Side-chain swaps in an antibody Fv against a bacterial helix-turn-helix protein

The target is a bacterial helix-turn-helix protein: MTIPAHRIAFGERLRTLRRELGWSSQEAFAHHVGLDRTYISGLERGSRNPTLDVIVKLAHGLDVKPAELLSTIY

The starting Fv, with VH and VL each numbered sequentially: VH: EVQLQESGPGLVKPSETLSLTCTVSGFSLDLYGQSWVRQPPGKGLEWLGVMYRNGRTSYNSVFKSRLTISKDNSKNQVSLKLSSVTAADTAVYYCARMGRFDPENIYWGQGTLVTVSS VL: DIVLTQSPDSLAVSLGERATINCRASESDYDFPWLRLHWFQQKPGQPPKLLIYRASERASGIPDRFSGSGSRTDFTLTISSLQAEDVAVYYCHQFYGALSTFGGGTKVEIK

The predicted pose of the binder on its target:
Amino acid sequence: MTIPAHRIAFGERLRTLRRELGWSSQEAFAHHVGLDRTYISGLERGSRNPTLDVIVKLAHGLDVKPAELLSTIY
Amino acid sequence: EVQLQESGPGLVKPSETLSLTCTVSGFSLDLYGQSWVRQPPGKGLEWLGVMYRNGRTSYNSVFKSRLTISKDNSKNQVSLKLSSVTAADTAVYYCARMGRFDPENIYWGQGTLVTVSS
Amino acid sequence: DIVLTQSPDSLAVSLGERATINCRASESDYDFPWLRLHWFQQKPGQPPKLLIYRASERASGIPDRFSGSGSRTDFTLTISSLQAEDVAVYYCHQFYGALSTFGGGTKVEIK
């Protein structure tokens, strides 16, 4: 099965924001937001479908509005 | 209007714990983290640590063993405790809102001087 | 932890002349160091004031005589024509991972 385009877009946006905002390490970022590194890796590859609560948790860790994580999904 | 106000005792005895409170208004601590920064007289700025909006903290490694930052959302307060102080801890202490995504919206308190003396 | 080294420690410049301040970050393999680098101005008895963010962007209300550059470990703040009100201490600031740090400061005075 192919990964849905919206999951790819979300994952790439998450990775870009994480790196631009100073979280170069997935491990350090995962610890900061209280999630597993493997889960963060899956989100960034588009293999995981995050819940709304997870999207909010990521956004809070990045100090952005949740909308910034969804901005590339059409 | 966004305001940050540091408060606490101006004089602390050596070996005791320095305690400060930053009271915020114009925004919610649920939405923004708060940092503590200090400046010894005649010296540079030293970043101490941060309380993120999600309740996690991070500390400068130099101070990590003596430093605790906490918050009380219901009182709009972020607090700093620095244990086992010496004269080297005499400084002006600032609280600041220093977001990463939108750095133009950085806010500082006025600062409060804490003197460590017998 | 990242160490920011500013030079010079102090600088005396004639009115209307150029002032140049350097900030060097300890070497790192990390992404986007310029997006995480800010400059603050501090006058006596005042908290710091944001001057330049993301290495090169002027904060709102900052005169265009202030400019910043750099993209890796070496960053520069330039005041193209020093004015009397620019007498202050200037700090670079960078965040990385869960931490942040300030440079040691550069005091700018009128010669």
């Amino acid at each position: 099965m192919t990964i849905p385009a919206h999951r790819i877009a979300f994952g790439e946006r998450l990775r870009t924001l994480r790196r631009e905002l100073g979280w170069s390490s997935q491990e350090a970022f995962a610890h900061h937001v209280g999630l597993d590194r493997t889960y963060i890796s899956g989100l960034e590859r588009g293999s995981r479908n995050p819940t709304l609560d997870v999207i909010v948790k990521l956004a809070h860790g990045l100090d952005v509005k949740p909308a910034e994580l969804l901005s590339t999904i059409y | 209007e966004v305001q940050l106000q540091e408060s606490g005792p101006g004089l602390v005895k050596p070996s005791e714990t320095l305690s400060l409170t930053c009271t915020v208004s114009g925004f919610s601590l649920d939405l923004y983290g708060q940092s503590w920064v200090r400046q010894p007289p005649g010296k540079g700025l030293e970043w101490l640590g941060v309380m993120y909006r999600n309740g996690r903290t991070s500390y400068n490694s130099v101070f990590k063993s003596r430093l605790t930052i906490s918050k009380d959302n219901s009182k709009n307060q972020v607090s700093l405790k620095l244990s086992s102080v010496t004269a080297a801890d005499t400084a002006v202490y600032y609280c600041a809102r220093m977001g990463r995504f939108d750095p133009e919206n950085i806010y500082w308190g006025q600062g409060t001087l804490v003197t460590v003396s017998s | 932890d990242i160490v920011l080294t500013q030079s010079p420690d102090s600088l005396a410049v004639s009115l209307g002349e150029r002032a140049t301040i350097n900030c060097r970050a300890s070497e790192s393999d990390y992404d986007f160091p310029w997006l995480r680098l800010h400059w603050f101005q501090q006058k006596p008895g005042q908290p710091p004031k944001l001057l330049i963010y993301r290495a090169s962007e002027r904060a709102s209300g900052i005169p265009d005589r202030f400019s910043g550059s750099g993209s890796r470990t070496d960053f520069t703040l330039t005041i193209s024509s020093l004015q009397a009100e620019d007498v202050a201490v200037y700090y670079c600031h960078q965040f990385y991972g869960a931490l942040s740090t300030f440079g040691g400061g550069t005091k700018v005075e009128i010669k």

All structures and binding changes here are computed rather than measured, and reflect how a structure prediction model rates each variant's interface.

1. VH Y52→Q, VH G99→N and VL Y96→N together are predicted to destabilize the complex severely. In the parent, VH Y52 rests against target H32, while VH G99 and VL Y96 only graze target D63 and G22, respectively. The variant cannot be placed reliably, so its contacts are unknown. Losing the aromatic ring against the histidine is a plausible cost.

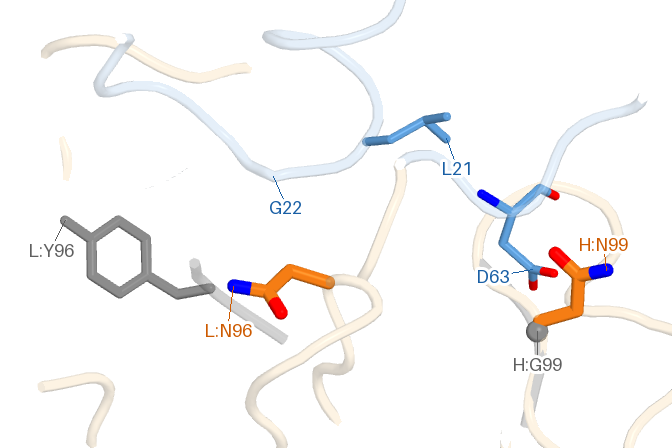
VL Y96→N and VH G99→N overlaid on the parent's pose near target L21, G22 and D63, with old side chains gray, new ones orange and target residues blue. Throughout, dashed lines are the polar contacts of just the one model drawn; the text goes by what most predictions agree on, which may be fewer bonds.

2. With VH G99→F and VL F95→K, predicted affinity is essentially unchanged, and the parent stays. VL 95 trades packing on target L21 for a salt bridge to target D63, which VH F99 only brushes. The pose shifts, adding contacts with target H60 and E20 but removing VH R56's hydrogen bond to the target H32 backbone and some packing elsewhere. The gains and losses appear to cancel.

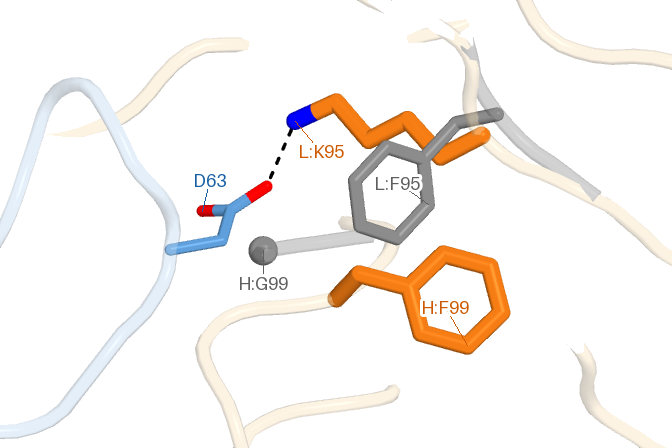
VL F95→K and VH G99→F beside target D63, with the parent overlaid on the new pose.

3. The variant with VH R100→L, VL D31→A and VL F95→T ranks far lower. The original residues hydrogen-bond to the target L21 backbone, pair with target R19 and pack against target L21, respectively. No dependable pose emerges, but leucine's side chain cannot donate that bond, alanine has no charge and threonine offers less nonpolar surface, so any of them could contribute.

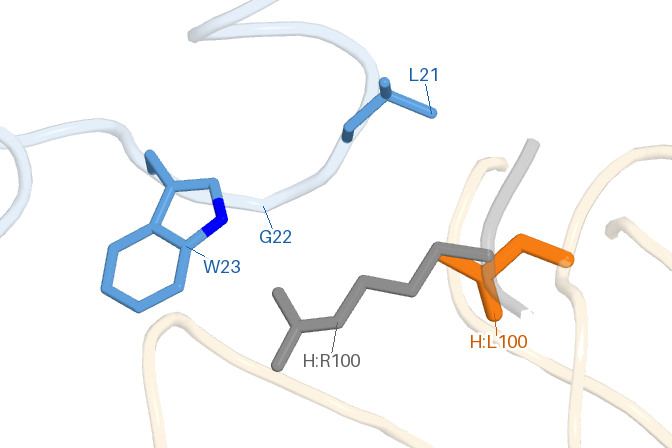
VH R100→L on the parent's pose, near target L21, G22 and W23.

4. Combining VH Y52→S, VH R53→A, VH R56→N and VL R36→Y gives a large predicted loss. In the parent, VH Y52 and R56 hold target H32, VH R53 hydrogen-bonds to target H60, and VL R36 lies against target G22. Shortening so much of CDR-H2 may leave the histidines poorly covered, although the variant's placement is too uncertain to check this.

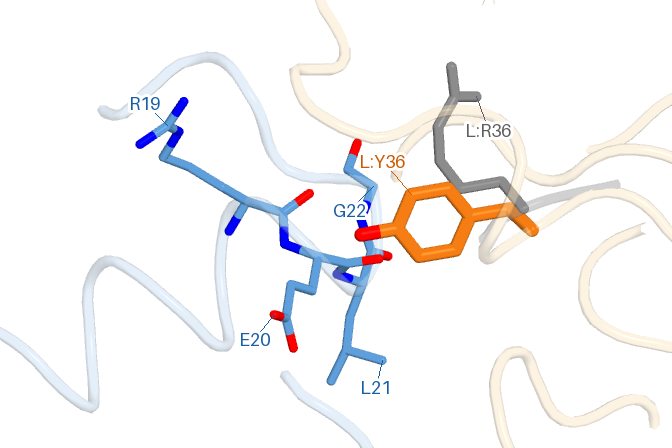
VL R36→Y on the parent's pose, beside target R19, E20, L21 and G22.

5. After VH R100→F and VL D31→W, predicted affinity falls sharply. Aromatic rings replace the charged groups that bond to the target L21 backbone and pair with target R19. There is no trustworthy pose to inspect, but the added bulk seems a poor substitute for those polar interactions.

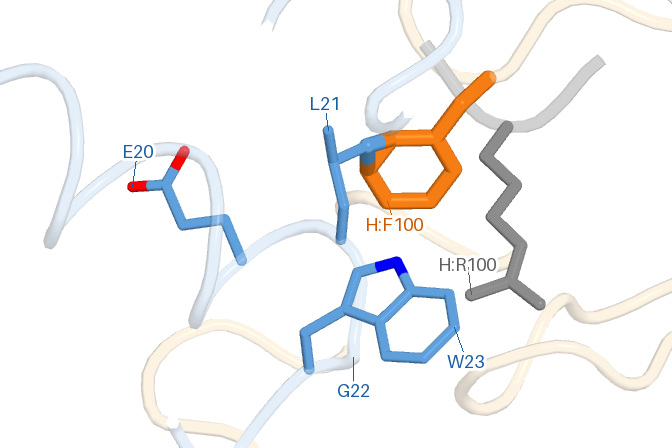
VH R100→F with target E20, L21, G22 and W23.

6. VH L31→Y, VH Y32→R, VH S58→Y and VL Y30→E are predicted to stabilize the complex greatly, and this variant becomes the parent. None of these VH positions had a steady contact before. Now VH Y31 lies across target H60, D63, V64 and K65, VH R32 meets the acidic target D63, and VH Y58 both packs against and hydrogen-bonds to target H32. VL 30 gives up a faint touch on target S24. Elsewhere, the backbones of VH G33 and R100 gain bonds to target D63, while VH R53 and R56 lose hydrogen bonds. The wider VH footprint probably drives the gain, though no swap is isolated.

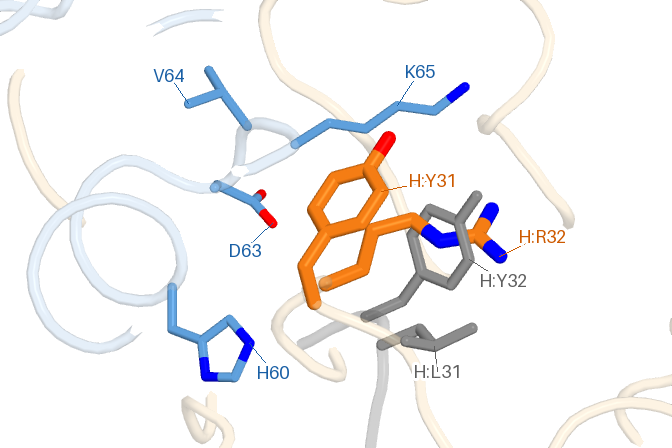
VH L31→Y and VH Y32→R with target H60, D63, V64 and K65.

7. A variant carrying VL Y96→L and VL G97→Y ranks about level with the parent and is not kept. VL 96 loses its hydrogen bond to target S24. VL Y97 spreads over target W23, S24, S25 and A28 and bonds to the S25 backbone, while its main-chain bond moves from target L21 to G22. VH R100 and F101 lose some packing, which may offset the new surface.

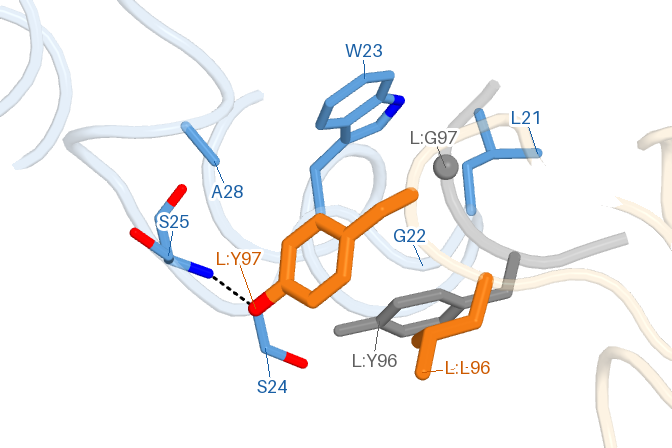
VL G97→Y and VL Y96→L with target L21 through S25 and A28.

8. Predicted affinity falls steeply with VH Y58→K, VL R36→S and VL G97→A. In the parent, VH Y58 engages target H32, VL R36 bonds to the target E20 backbone while lying along E20 and L21, and VL G97 pairs main chain to main chain with target L21. The variant has no reliable pose. Lysine lacks the ring and serine the reach, which may explain the loss.

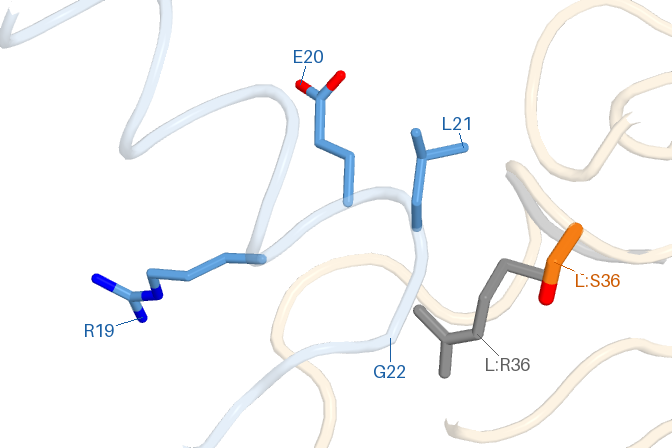
VL R36→S on the parent's pose, near target R19, E20, L21 and G22.

9. The swaps VH R32→F and VL R36→T bring a large predicted loss. VH F32 no longer holds target D63, and the neighboring VH G33 loses its bond to that residue too. VL T36 only skims target L21 and drops the bond to the target E20 backbone. Both arginines sit by acidic target residues, where a long hydrogen-bond donor plausibly fits better than either replacement.

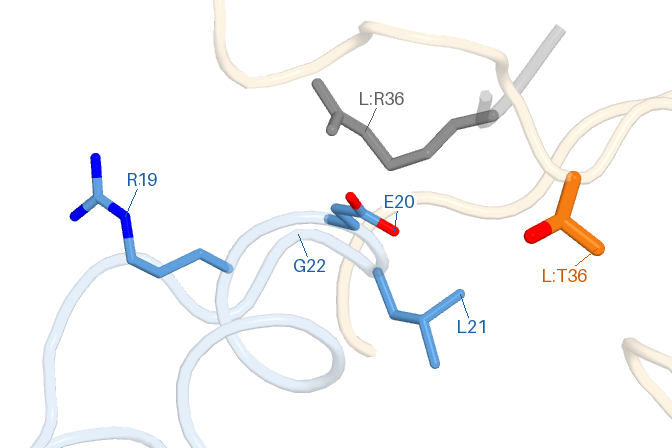
VL R36→T with target R19, E20, L21 and G22.

10. With VH Y31→L, VH Y52→T, VL D31→E and VL G97→T, the design ranks much lower. The VH tyrosines' packing over target H32, H60 and D63 through K65 dwindles to glancing contacts. The VL swaps look milder: VL E31 keeps the salt bridge to target R19, and VL T97 keeps its backbone bond while reaching target W23. That points toward the missing rings, for which new polar contacts elsewhere apparently cannot compensate.

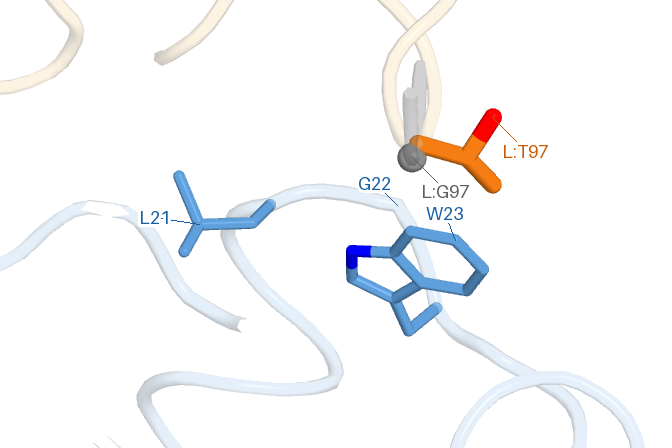
VL G97→T with target L21, G22 and W23.

11. VH R53→A and VL W34→Y yield a predicted gain, and both are carried forward. Alanine still sits against target H60, and VL 34 has no steady target contact before or after. VH R56 recovers its bond to the target H32 backbone, while VH R100 loses contacts with target L21 and D63. Trimming the arginine may let CDR-H2 settle, but the contacts do not clearly explain the gain.

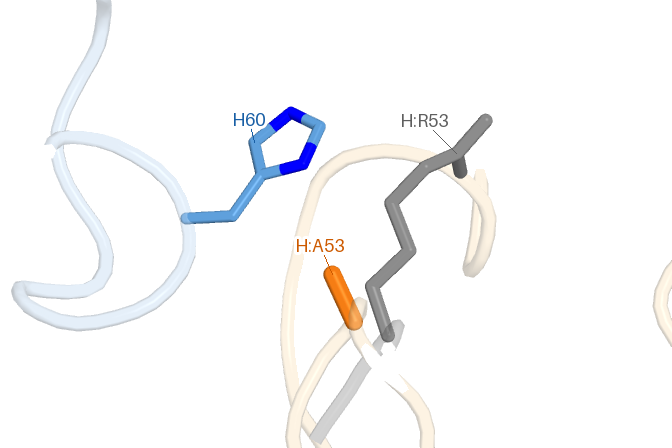
VH R53→A beside target H60.

12. On adding VH D30→T, VH G33→S and VL Y96→R, predicted affinity rises, making this the new parent. VH S33 keeps the backbone bond to target D63 and adds another through its hydroxyl, a good partner for a carboxylate. VH 30 and VL 96 remain at the fringe of the interface. VH R100 also regains its salt bridge to target D63, so a firmer hold on that aspartate is a reasonable reading, though the swaps are not separated.

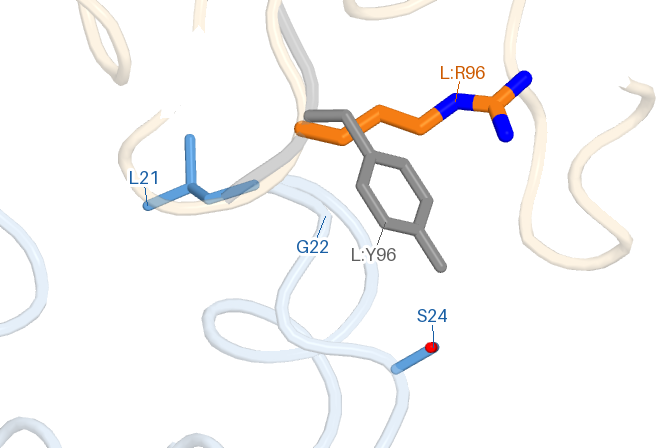
VL Y96→R with target L21, G22 and S24.

13. Together, VL R36→N, VL R96→G and VL G97→Y are predicted to destabilize the complex strongly. VL N36 loses the bond to the target E20 backbone, VL Y97 loses the main-chain bonds to target L21 and G22, and VL 96 stays marginal. A new salt bridge from VL R54 to target E20 does not rescue it. Since variant 7 tolerates VL Y97, the accompanying swaps or the changed parent more likely account for the loss.

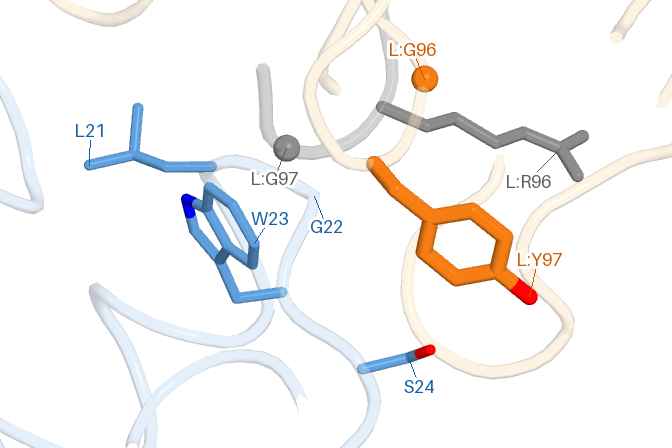
VL G97→Y and VL R96→G with target L21, G22, W23 and S24.

14. Pairing VH Y52→S with VL R36→F ranks far below the parent. Serine hardly reaches target H32. Phenylalanine still packs against target L21 but cannot donate arginine's hydrogen bond to the target E20 backbone, and VL F95 and G97 lose contacts along the same stretch. Nonpolar packing alone may be insufficient at VL 36, though the lost VH ring could matter as much.

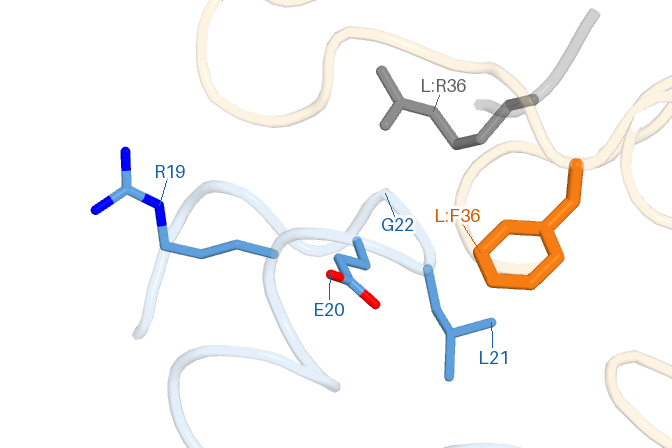
VL R36→F with target R19, E20, L21 and G22.

15. For VH Y52→H, VH R56→H, VH F101→K and VL D31→E, the result is a large predicted loss. Both new histidines keep contact with target H32, but VH 56 lets go of target H31. VH 101 exchanges packing against target L17, V64 and E68 for a salt bridge to target E20, while VL E31 still pairs with target R19. Uncovering that partly hydrophobic patch and shortening VH 56 are the likeliest costs.

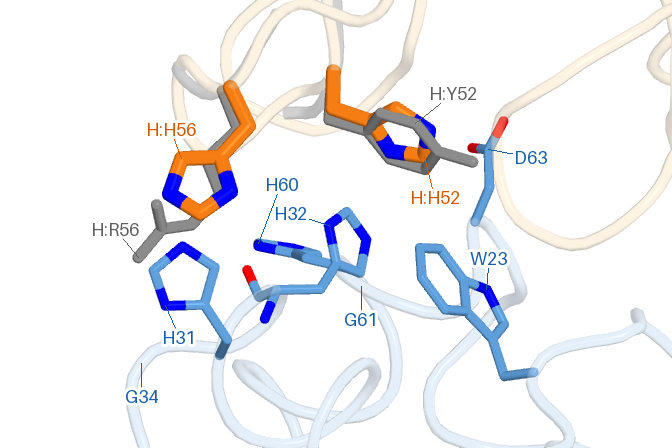
VH Y52→H and VH R56→H with target residues including H31, H32, H60 and D63.

16. With VH R56→T, VH Y58→F and VL F95→L, predicted affinity falls a long way. VH T56 hydrogen-bonds to target H32 but gives up arginine's packing and backbone bonds at target H31 and H32. VH F58 rests on target W23 and H32, without a hydroxyl to bond with. VL L95 loses hold of target L21. Even conservative swaps remove specific interactions here, and their costs may add up.

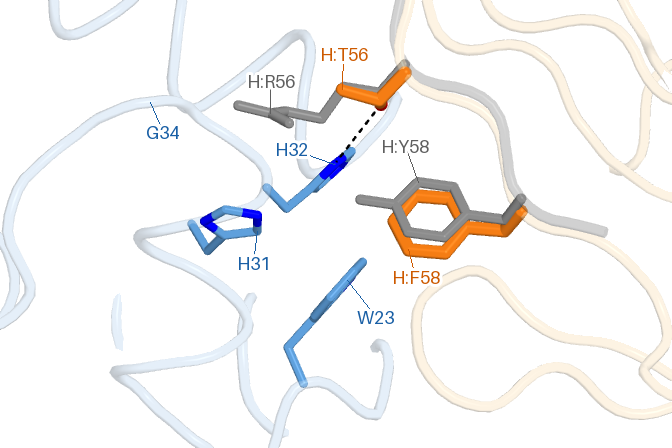
VH R56→T and VH Y58→F with target W23, H31, H32 and G34.

17. VH R56→S, VH Y58→N and VL L35→P are predicted to destabilize the complex heavily. The VH swaps shorten side chains that wrap target H31 and H32, and proline replaces a leucine lying against target E20, possibly distorting the local backbone. With no credible pose for the variant, these explanations rest on the parent's contacts alone.

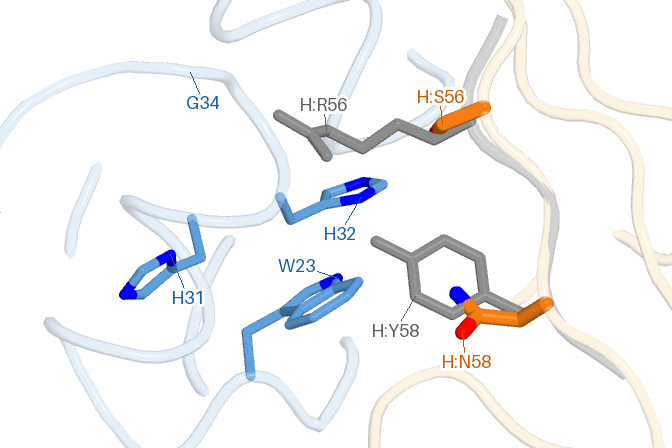
VH R56→S and VH Y58→N on the parent's pose, near target W23, H31, H32 and G34.

18. The swaps VH T30→S, VH R100→T and VH F101→Y leave predicted affinity about the same, so the parent is retained. VH 30 still only brushes target H60. VH T100 loses the salt bridge to target D63, and VH Y101 moves from target L17, V64 and E68 to E20 and L21, hydrogen-bonding to E20. Either that salt bridge is dispensable or the tyrosine's new contacts make up for it.

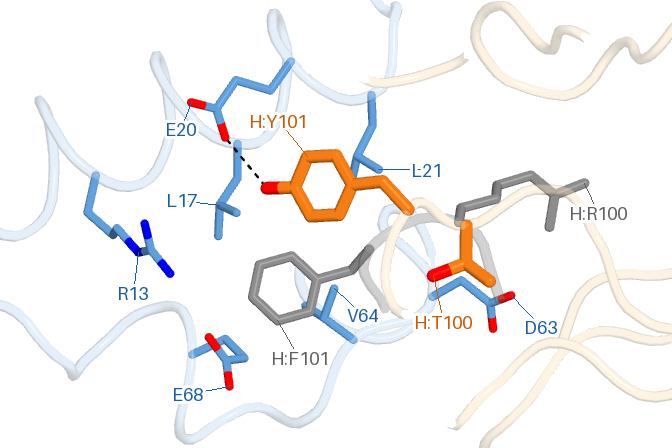
VH F101→Y and VH R100→T with target residues including L17, E20, L21, D63 and V64.

The best design overall is variant 12, which ranks far higher than the start and combines the swaps of variants 6, 11 and 12: VH: EVQLQESGPGLVKPSETLSLTCTVSGFSLTYRSQSWVRQPPGKGLEWLGVMYANGRTYYNSVFKSRLTISKDNSKNQVSLKLSSVTAADTAVYYCARMGRFDPENIYWGQGTLVTVSS VL: DIVLTQSPDSLAVSLGERATINCRASESDEDFPYLRLHWFQQKPGQPPKLLIYRASERASGIPDRFSGSGSRTDFTLTISSLQAEDVAVYYCHQFRGALSTFGGGTKVEIK

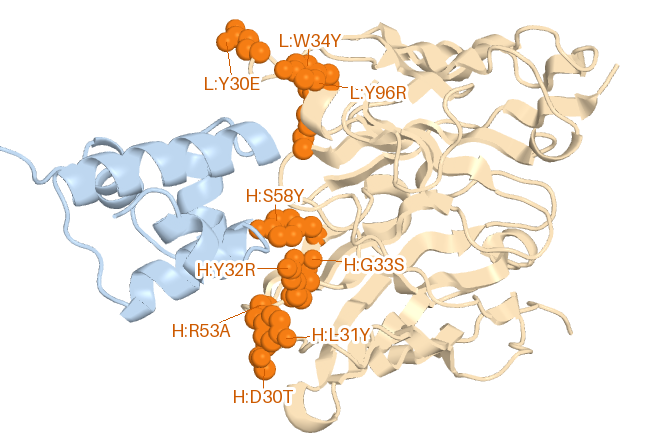
The whole final complex, with the target pale blue, the binder pale orange and side chains that differ from the start as orange spheres.

The predictions favor a binder that holds several patches of this target at once, although the grouped swaps make each positional preference an inference. Around target H31 and H32, they favor tyrosines at VH 52 and 58 and a long donor, arginine, at VH 56 to reach the backbone. Around target H60 and D63, they favor a broad ring at VH 31, arginine at VH 32 and a small hydroxyl at VH 33, with alanine sufficient at VH 53.

Along target R19 through G22, the favored arrangement is aspartate at VL 31 for the salt bridge, arginine at VL 36 for the target E20 backbone, and main-chain pairing from VL 97. An aromatic ring at VH 101 covers nearby nonpolar surface. VH 100 and VL 95 through 97 accept some changes, depending on the accompanying swaps.

The main things to avoid are replacing VL R36, VL D31, VH Y52, VH R56 or VH Y58. Every variant that does so shows a large predicted loss, even when it gains a new salt bridge elsewhere.